Client: The target is a beta/gamma crystallin from Micromonospora, possibly a single domain: MAKNVQDRRGGWRRAKIVGLLAAAATVGTLASATPAFASTGTTTVCSKGNYGSQLVFVNRGGFATFVMPPGKCTSVHFGKYRSERVDVYGYNGAKVFLGYAYINDWKRSTFNTYGSIPGSPYFKLSVS

The starting minibinder is: MNLDDFSEEELKEMIKELLSKFPPPIIKEIKANQQKLANYSKEDLKTYYDFYLKGYEEYKASQ

In silico complex, binder last:
């Protein structure tokens, strides 16, 4: 019998609760504002697979979102760069690098993660 | 609280203290990236603090 997934991080399953509430409260309201100031980007990650999802903003010293559990989203608002790298990770017992994209802070960017871990996880970037 | 009143160094310490209030499994995947705090601008540090503070308040409210 293989015992290679003795992961004592059962607590990250509770991160589902924290991630849910943090995403709902903190950053979504920036997207609802209609100010005329210079374009600034809201970047969102939504977990639509069977695993948790996290963004890491490489050019911001590695700022990392919470791991958002399946079915949940979180947003963060950063400005100033026409191009910055965002790395995408999936978590389900193991950390899996899904890939990266360059985003424009003058646009809204949404990373939707799909598929399964273990299996074939992936993401799609929507820009608006 | 007005985050403009704090220095970069103070904001870094405030972020570290704030994250220490979460159960370890919740912050494990964030702590792996904290070693790069020295590369953050003050505007970014304020954004970080606000993001994590709201996350913490919501976590506490859900308990």
């Amino acid at each position: 019998m293989a015992k290679n997934v003795q992961d004592r991080r059962g607590g990250w399953r509770r991160a589902k609760i924290v991630g849910l509430l943090a995403a709902a409260a903190t950053v979504g309201t920036l997207a609802s504002a209609t100010p005329a100031f210079a374009s600034t980007g809201t970047t969102t990650v939504c977990s639509k697979g069977n695993y948790g999802s996290q963004l890491v903003f490489v050019n911001r010293g590695g700022f990392a979102t919470f791991v958002m559990p399946p079915g949940k989203c979180t947003s963060v608002h950063f400005g100033k760069y026409r191009s910055e790298r965002v790395d995408v990770y999936g978590y389900n017992g193991a950390k899996v690098f899904l890939g990266y994209a360059y985003i424009n802070d003058w646009k809204r960017s949404t990373f939707n993660t799909y598929g399964s871990i273990p299996g074939s996880p992936y993401f799609k970037l929507s820009v608006s | 609280m007005n985050l403009d009143d704090f220095s970069e160094e103070e904001l870094k310490e405030m972020i570290k203290e704030l994250l220490s209030k979460f159960p370890p499994p919740i912050i494990k995947e964030i702590k792996a990236n904290q070693q790069k705090l020295a590369n953050y601008s003050k505007e970014d540090l304020k954004t970080y603090y606000d993001f994590y503070l709201k996350g913490y308040e919501e976590y506490k409210a859900s308990q």

Where does it sit?

Consultant: Across a target loop running from Arg60 through Phe63 and Phe66, and on neighbouring strands. The structures, and every verdict on whether binding rises, falls or holds, are computed rather than measured.

Client: Does changing the binder's lysine 36 to asparagine disrupt association?

Consultant: No, predicted association improves, and the edit is kept. The loop lysine only grazes target Gly61 and Gly62, and asparagine makes no lasting contact, so the contacts don't explain the gain.

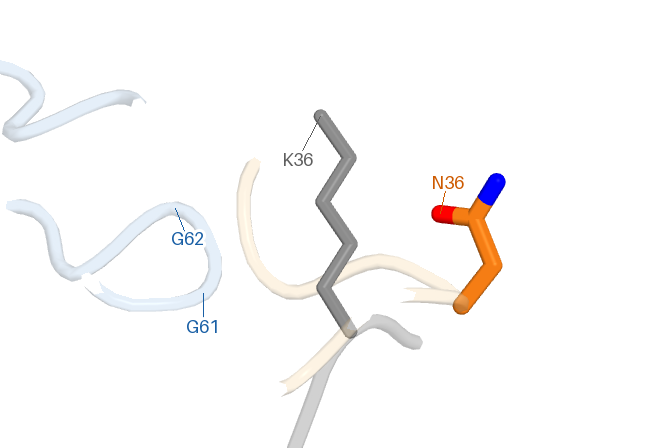
Lysine 36 to asparagine near target Gly61 and Gly62, with the old side chain gray, the new orange and target residues blue. Each close-up shows one of several predicted models, with close polar atoms joined by dashes; some don't hold up in repeat predictions, and the text doesn't count them.

Client: Say we add glutamate 29 to histidine and phenylalanine 51 to tyrosine. Gain, loss, or no real change?

Consultant: A large predicted gain, and both carry forward. The pose shifts, but His29 keeps glutamate's contacts with target Gln54, Val67 and Tyr91. Tyr51, on helix 3, retains the ring's packing and adds hydrogen bonds to target Thr74 and the Phe66 backbone. Its hydroxyl plausibly helps, though neither edit is isolated.

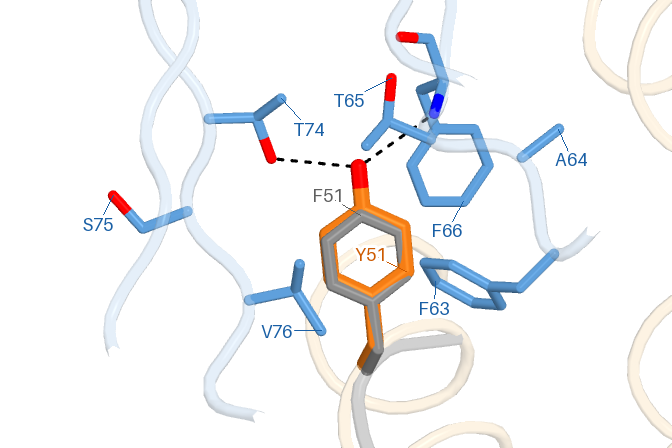
Phenylalanine 51 to tyrosine among target Phe63, Phe66, Thr74 and Val76.

Client: Should a variant with isoleucine 30 to valine and aspartate 44 to glutamate keep, gain or lose binding?

Consultant: It is predicted to lose binding against the best design so far. Glu44 preserves the salt bridge to target Arg60, while the shorter Val30 keeps target Phe66 but loses Thr65. Thinner packing may be responsible.

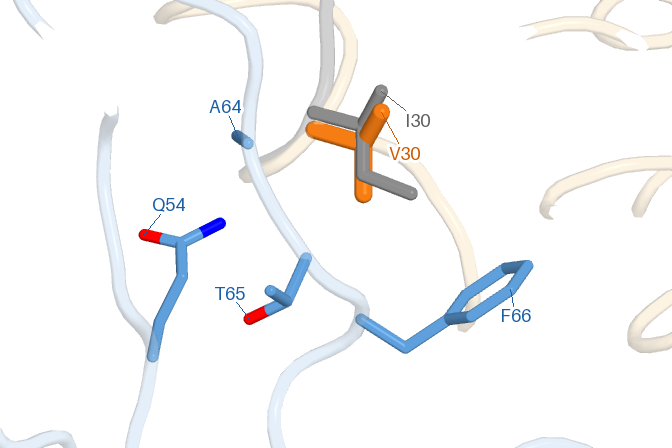
Isoleucine 30 to valine beside target Thr65 and Phe66.

Client: Rate histidine 29 to glutamine as positive, negative or null for affinity.

Consultant: Negative, by prediction. Glutamine makes the same contacts, but the binder shifts and its Tyr51 stops packing against target Thr74 and Ser75. The cost may lie away from the edit.

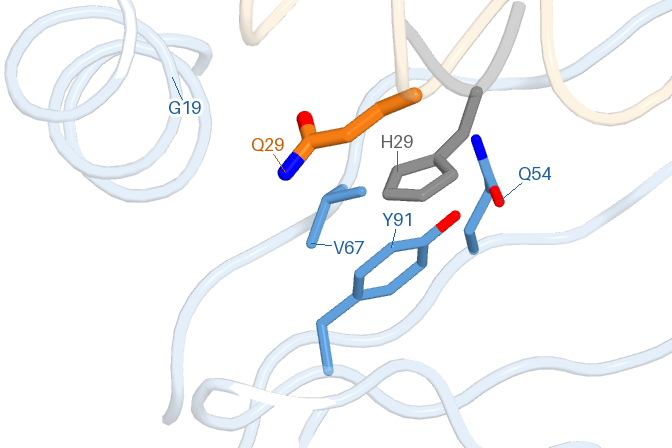
Histidine 29 to glutamine near target Gln54, Val67 and Tyr91.

Client: Do proline 25 to glutamate, histidine 29 to glutamine and tyrosine 40 to methionine together cost us anything?

Consultant: No, modelled binding roughly holds, though the edits aren't adopted. Position 25 makes no steady contact, and Gln29 keeps histidine's partners. Met40 lies against target Arg60 and Gly61 without tyrosine's hydrogen bonds, while binder Asn36 gains a backbone bond to that glycine. The companion edits seem to offset Gln29.

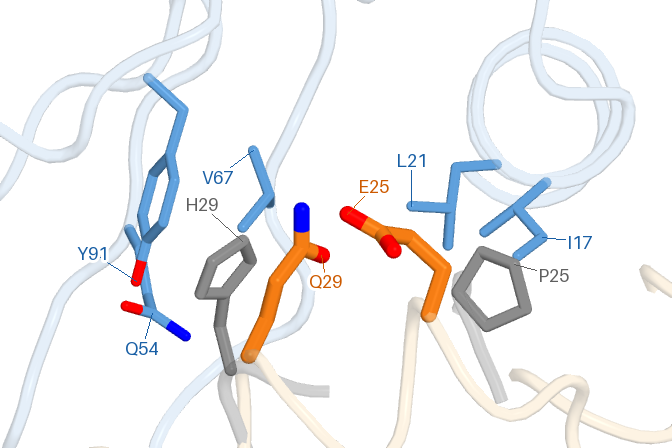
Histidine 29 to glutamine and proline 25 to glutamate, with target Gln54, Val67 and Tyr91.

Client: Do asparagine 33 to arginine, tyrosine 51 to phenylalanine and glycine 55 to alanine disrupt association?

Consultant: Yes, severely in the prediction. No reliable pose emerges, so the new contacts are unknown. The variant removes Tyr51's bonding hydroxyl and adds bulk near target Val56, Ala64 and Phe66; any of this could contribute.

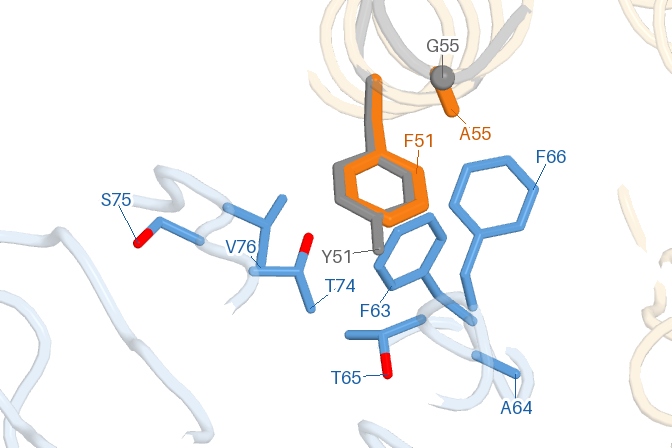
Tyrosine 51 to phenylalanine and glycine 55 to alanine, laid onto the earlier pose near target Phe66 and Thr74.

Client: Say we introduce asparagine 33 to aspartate and tyrosine 52 to arginine. Gain, loss, or no real change?

Consultant: A predicted loss. Residue 33 moves from target Val56 and Ala64 to Gly62 and Phe63. Arg52 keeps tyrosine's partners, but binder Tyr40 and Tyr48 lose hydrogen bonds to the target loop. New charges may suit this largely nonpolar patch poorly.

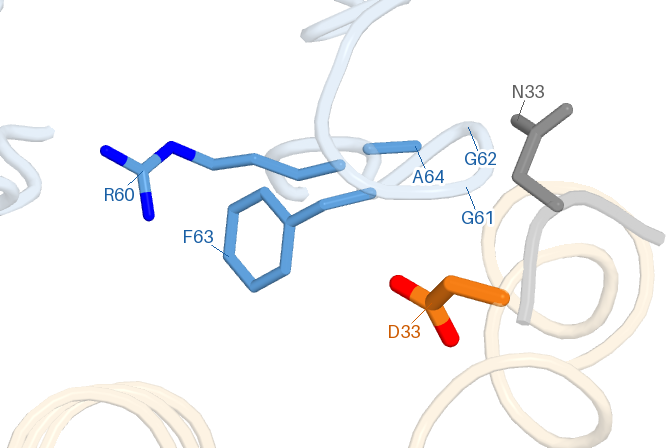
Asparagine 33 to aspartate along target Arg60 to Ala64.

Client: Would histidine 29 to aspartate, asparagine 36 to glutamate and tyrosine 48 to phenylalanine keep, gain or lose binding?

Consultant: They are expected to lose binding. Contacts at 29 and 36 are unchanged. Phe48 still meets target Phe63 and Phe78 but lacks the hydroxyl that bonds to the Arg60 backbone, one possible cause.

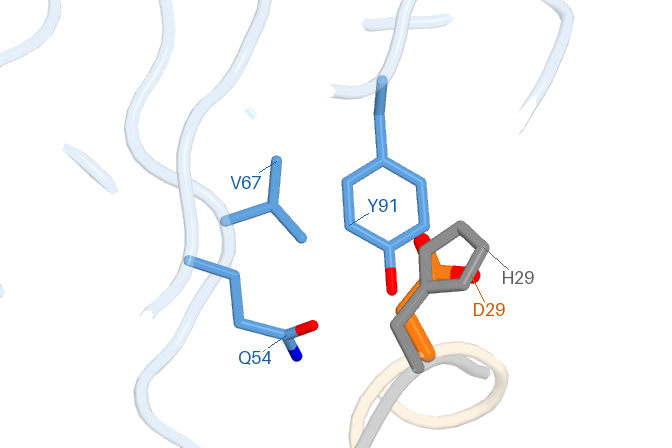
Histidine 29 to aspartate near target Gln54, Val67 and Tyr91.

Client: Rate glycine 55 to glutamine for affinity.

Consultant: Strongly negative, as computed. Glycine just brushes target Phe66; glutamine rests against it and bonds to target Thr74. However, the pose shifts and binder Tyr51 loses its own packing there, suggesting that in this setting the new contact displaces a better one.

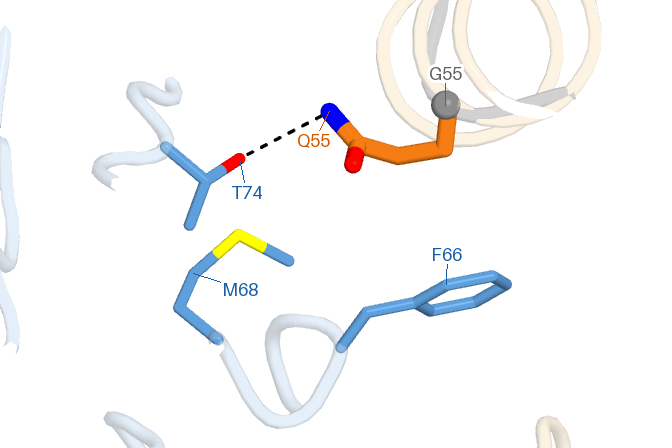
Glycine 55 to glutamine beside target Phe66, Met68 and Thr74.

Client: Do phenylalanine 22 to methionine, isoleucine 30 to methionine and tyrosine 52 to phenylalanine cost us anything?

Consultant: Yes, predicted binding falls. All still reach target Phe66, but Met30 loses target Thr65, and Phe52 cannot bond to the target's Ala64 backbone as tyrosine does. Hydrophobic contact alone appears insufficient.

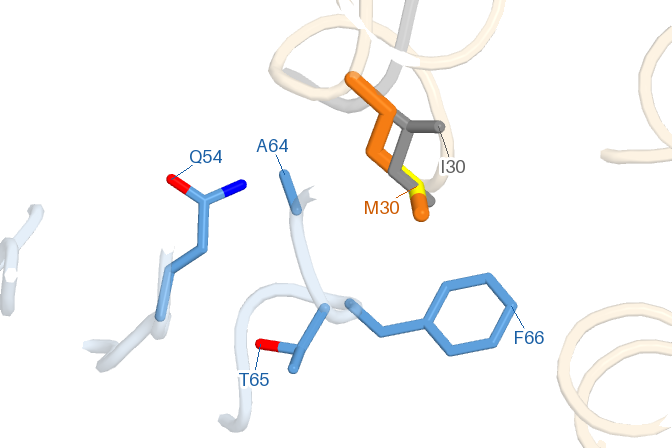
Isoleucine 30 to methionine near target Thr65 and Phe66.

Client: Do phenylalanine 22 to methionine, glutamine 35 to tyrosine and glycine 55 to isoleucine disrupt association?

Consultant: Yes, modelled association is much weaker. Ile55 settles against target Phe66 while Met22 leaves it, and Tyr35 finds no stable partner. Binder Tyr40 and Tyr48 lose hydrogen bonds to the target loop, perhaps because bulk at 55 displaces the binder.

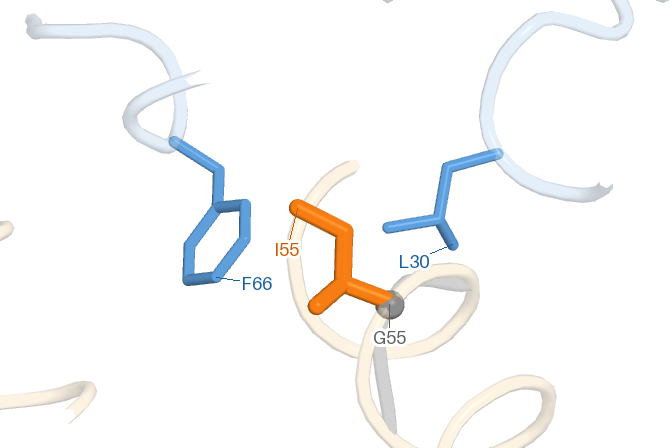
Glycine 55 to isoleucine with target Leu30 and Phe66.

Client: Say we make aspartate 44 to alanine and tyrosine 48 to valine. Gain, loss, or no real change?

Consultant: A computed loss. Both smaller residues touch target Phe78, but the salt bridge to target Arg60 and Tyr48's bond to its backbone disappear. Losing that polar grip probably matters.

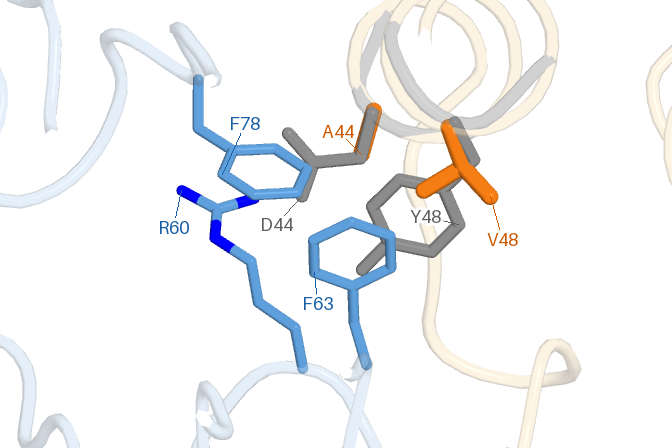
Tyrosine 48 to valine and aspartate 44 to alanine near target Arg60, Phe63 and Phe78.

Client: Should phenylalanine 22 to glutamine, isoleucine 26 to valine and tyrosine 51 to lysine keep, gain or lose binding?

Consultant: They are predicted to lose a great deal, leaving no dependable pose. The original residues all contact target Phe66, and smaller or more polar replacements presumably dismantle its hydrophobic cover.

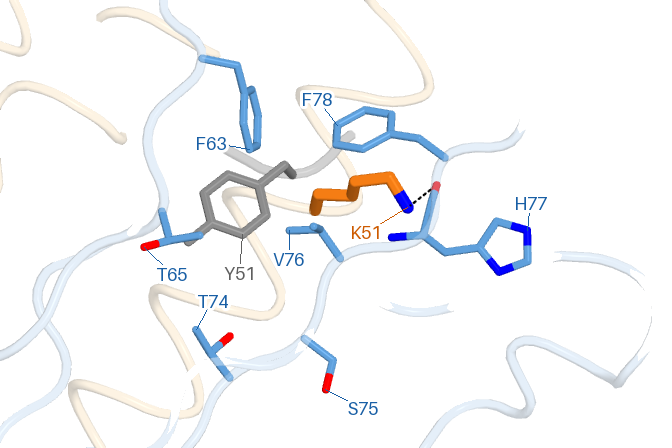
Tyrosine 51 to lysine with target Phe63, Thr65, Thr74 and Val76.

Client: Rate isoleucine 27 to leucine, tyrosine 40 to methionine and glycine 55 to glutamine together.

Consultant: Positive for predicted affinity, making this the best design so far. Position 27 has no steady contact either way. Met40 gives up hydrogen bonds to target Arg60 and Gly61 but reaches Phe63. Gln55 meets target Phe66, now without displacing binder Tyr51. In the shifted pose, binder Ala32 engages target Tyr91 and Lys95, although binder Tyr48 loses target Arg60 and Phe78. Since Gln55 alone is harmful, its effect seems to depend on its companions.

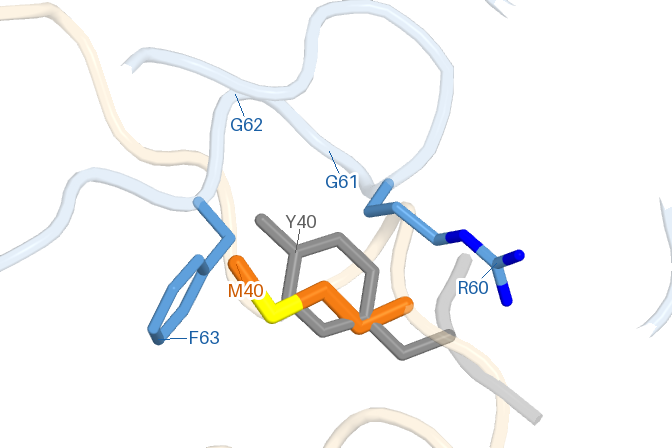
Tyrosine 40 to methionine along target Arg60 to Phe63.

Client: Does threonine 47 to isoleucine cost us anything?

Consultant: Yes, expected binding drops. Both residues lie against target Phe78 and no other contact changes, so the contacts leave this unexplained.

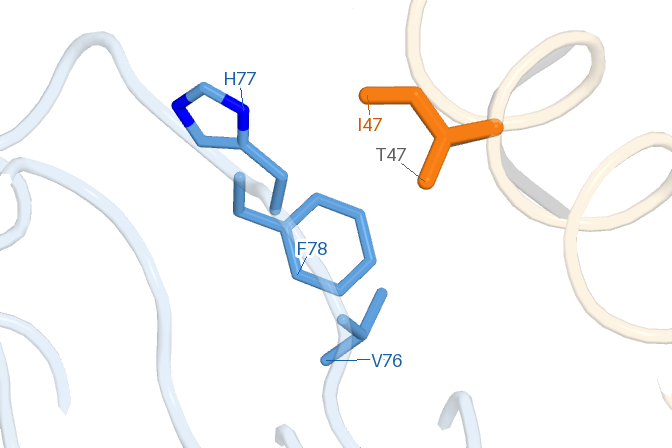
Threonine 47 to isoleucine beside target Val76, His77 and Phe78.

Client: Do alanine 32 to aspartate, asparagine 33 to serine and methionine 40 to phenylalanine disrupt association?

Consultant: Yes, predicted association weakens. Asn33 now hydrogen bonds to target Gln54, Tyr91 and Lys95, whereas the shorter serine reaches only Gln54. Asp32 also loses target Tyr91. Phe40 keeps methionine's partners, so suspicion falls on 32 and 33.

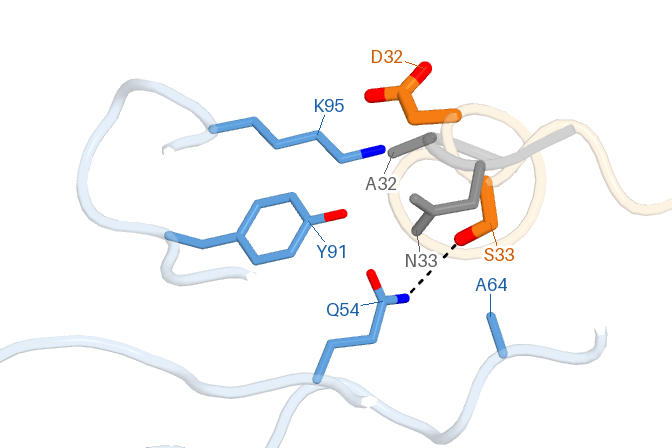
Asparagine 33 to serine and alanine 32 to aspartate near target Gln54, Tyr91 and Lys95.

Client: Say we introduce glutamine 35 to methionine and tyrosine 51 to phenylalanine. Gain, loss, or no real change?

Consultant: A large predicted loss. Gln35 lies against target Gly62 and Phe63 and bonds to the Ala64 backbone; methionine does neither. Phe51 keeps most ring packing but loses the bonds to target Thr74 and Phe66. Both polar groups may matter, though their shares cannot be separated.

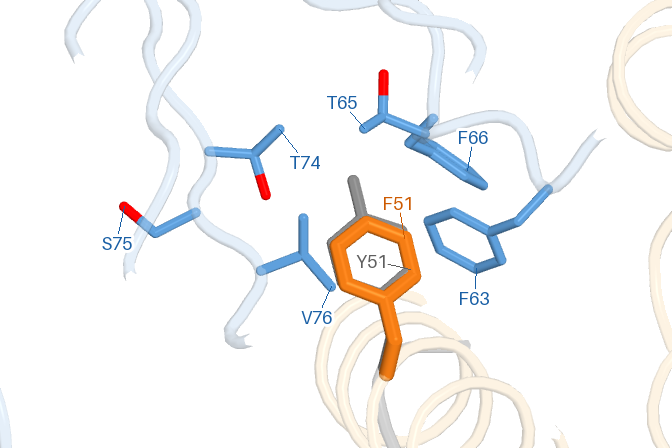
Tyrosine 51 to phenylalanine among target Phe63, Phe66, Thr74 and Val76.

Client: Would asparagine 39 to histidine with tyrosine 52 to leucine keep, gain or lose binding?

Consultant: It is expected to lose binding heavily. Position 39 only skims the target either way. Leu52 retains target Phe66 but gives up Phe63 and tyrosine's hydrogen bonds to the Ala64, Thr65 and Phe66 backbone, making it the likelier cause.

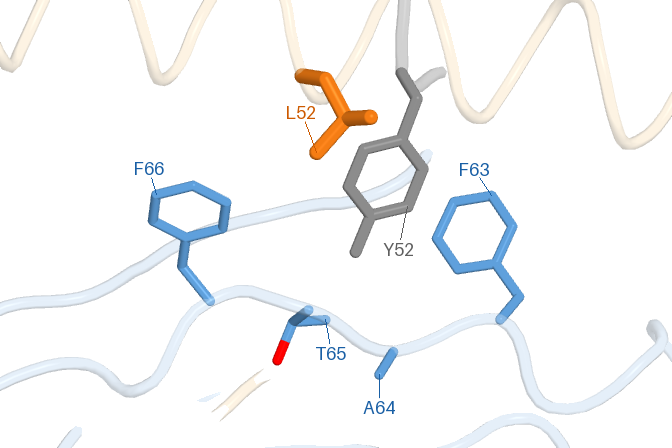
Tyrosine 52 to leucine along target Phe63 to Phe66.

Client: Which design is best overall?

Consultant: The one combining isoleucine 27 to leucine, glutamate 29 to histidine, lysine 36 to asparagine, tyrosine 40 to methionine, phenylalanine 51 to tyrosine and glycine 55 to glutamine. Its interface is confidently modelled, and its predicted binding is far better than the starting design's: MNLDDFSEEELKEMIKELLSKFPPPILKHIKANQQNLANMSKEDLKTYYDYYLKQYEEYKASQ

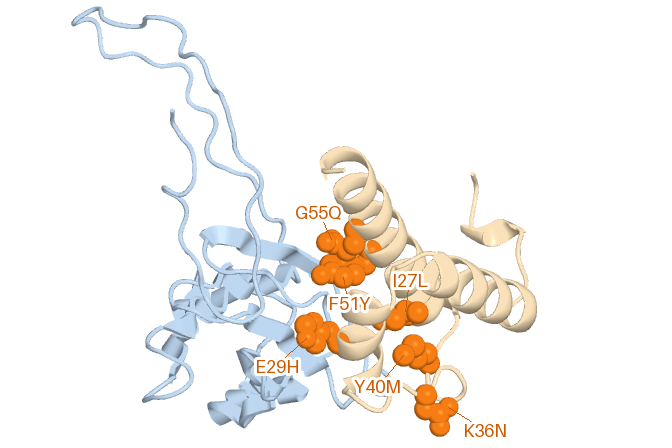
The final complex, with the target pale blue, the binder pale orange and side chains that differ from the start as orange spheres.

Client: What does this target want from a binder?

Consultant: The predictions favor covering target Phe63 and Phe66 while hydrogen bonding to the backbone around them. Tyrosines at binder positions 51 and 52 do both, supported by hydrophobic Phe22, Ile26 and Met40 and aromatic Tyr48. On one flank, they favor binder Asp44 against target Arg60, and binder Thr47 over isoleucine against target Phe78. On the other, they favor binder His29, small Ala32 and polar Asn33 near target Tyr91, with binder Gln35 bonding to the target loop.

They disfavor variants that strip the tyrosines' hydroxyls or rings, put charges at 33, 51 or 52, or replace binder Ile30, though that evidence comes from combined edits. Enlarging binder position 55 calls for caution: glutamine is favored there only alongside Leu27 and Met40, in a pose that preserves Tyr51's packing.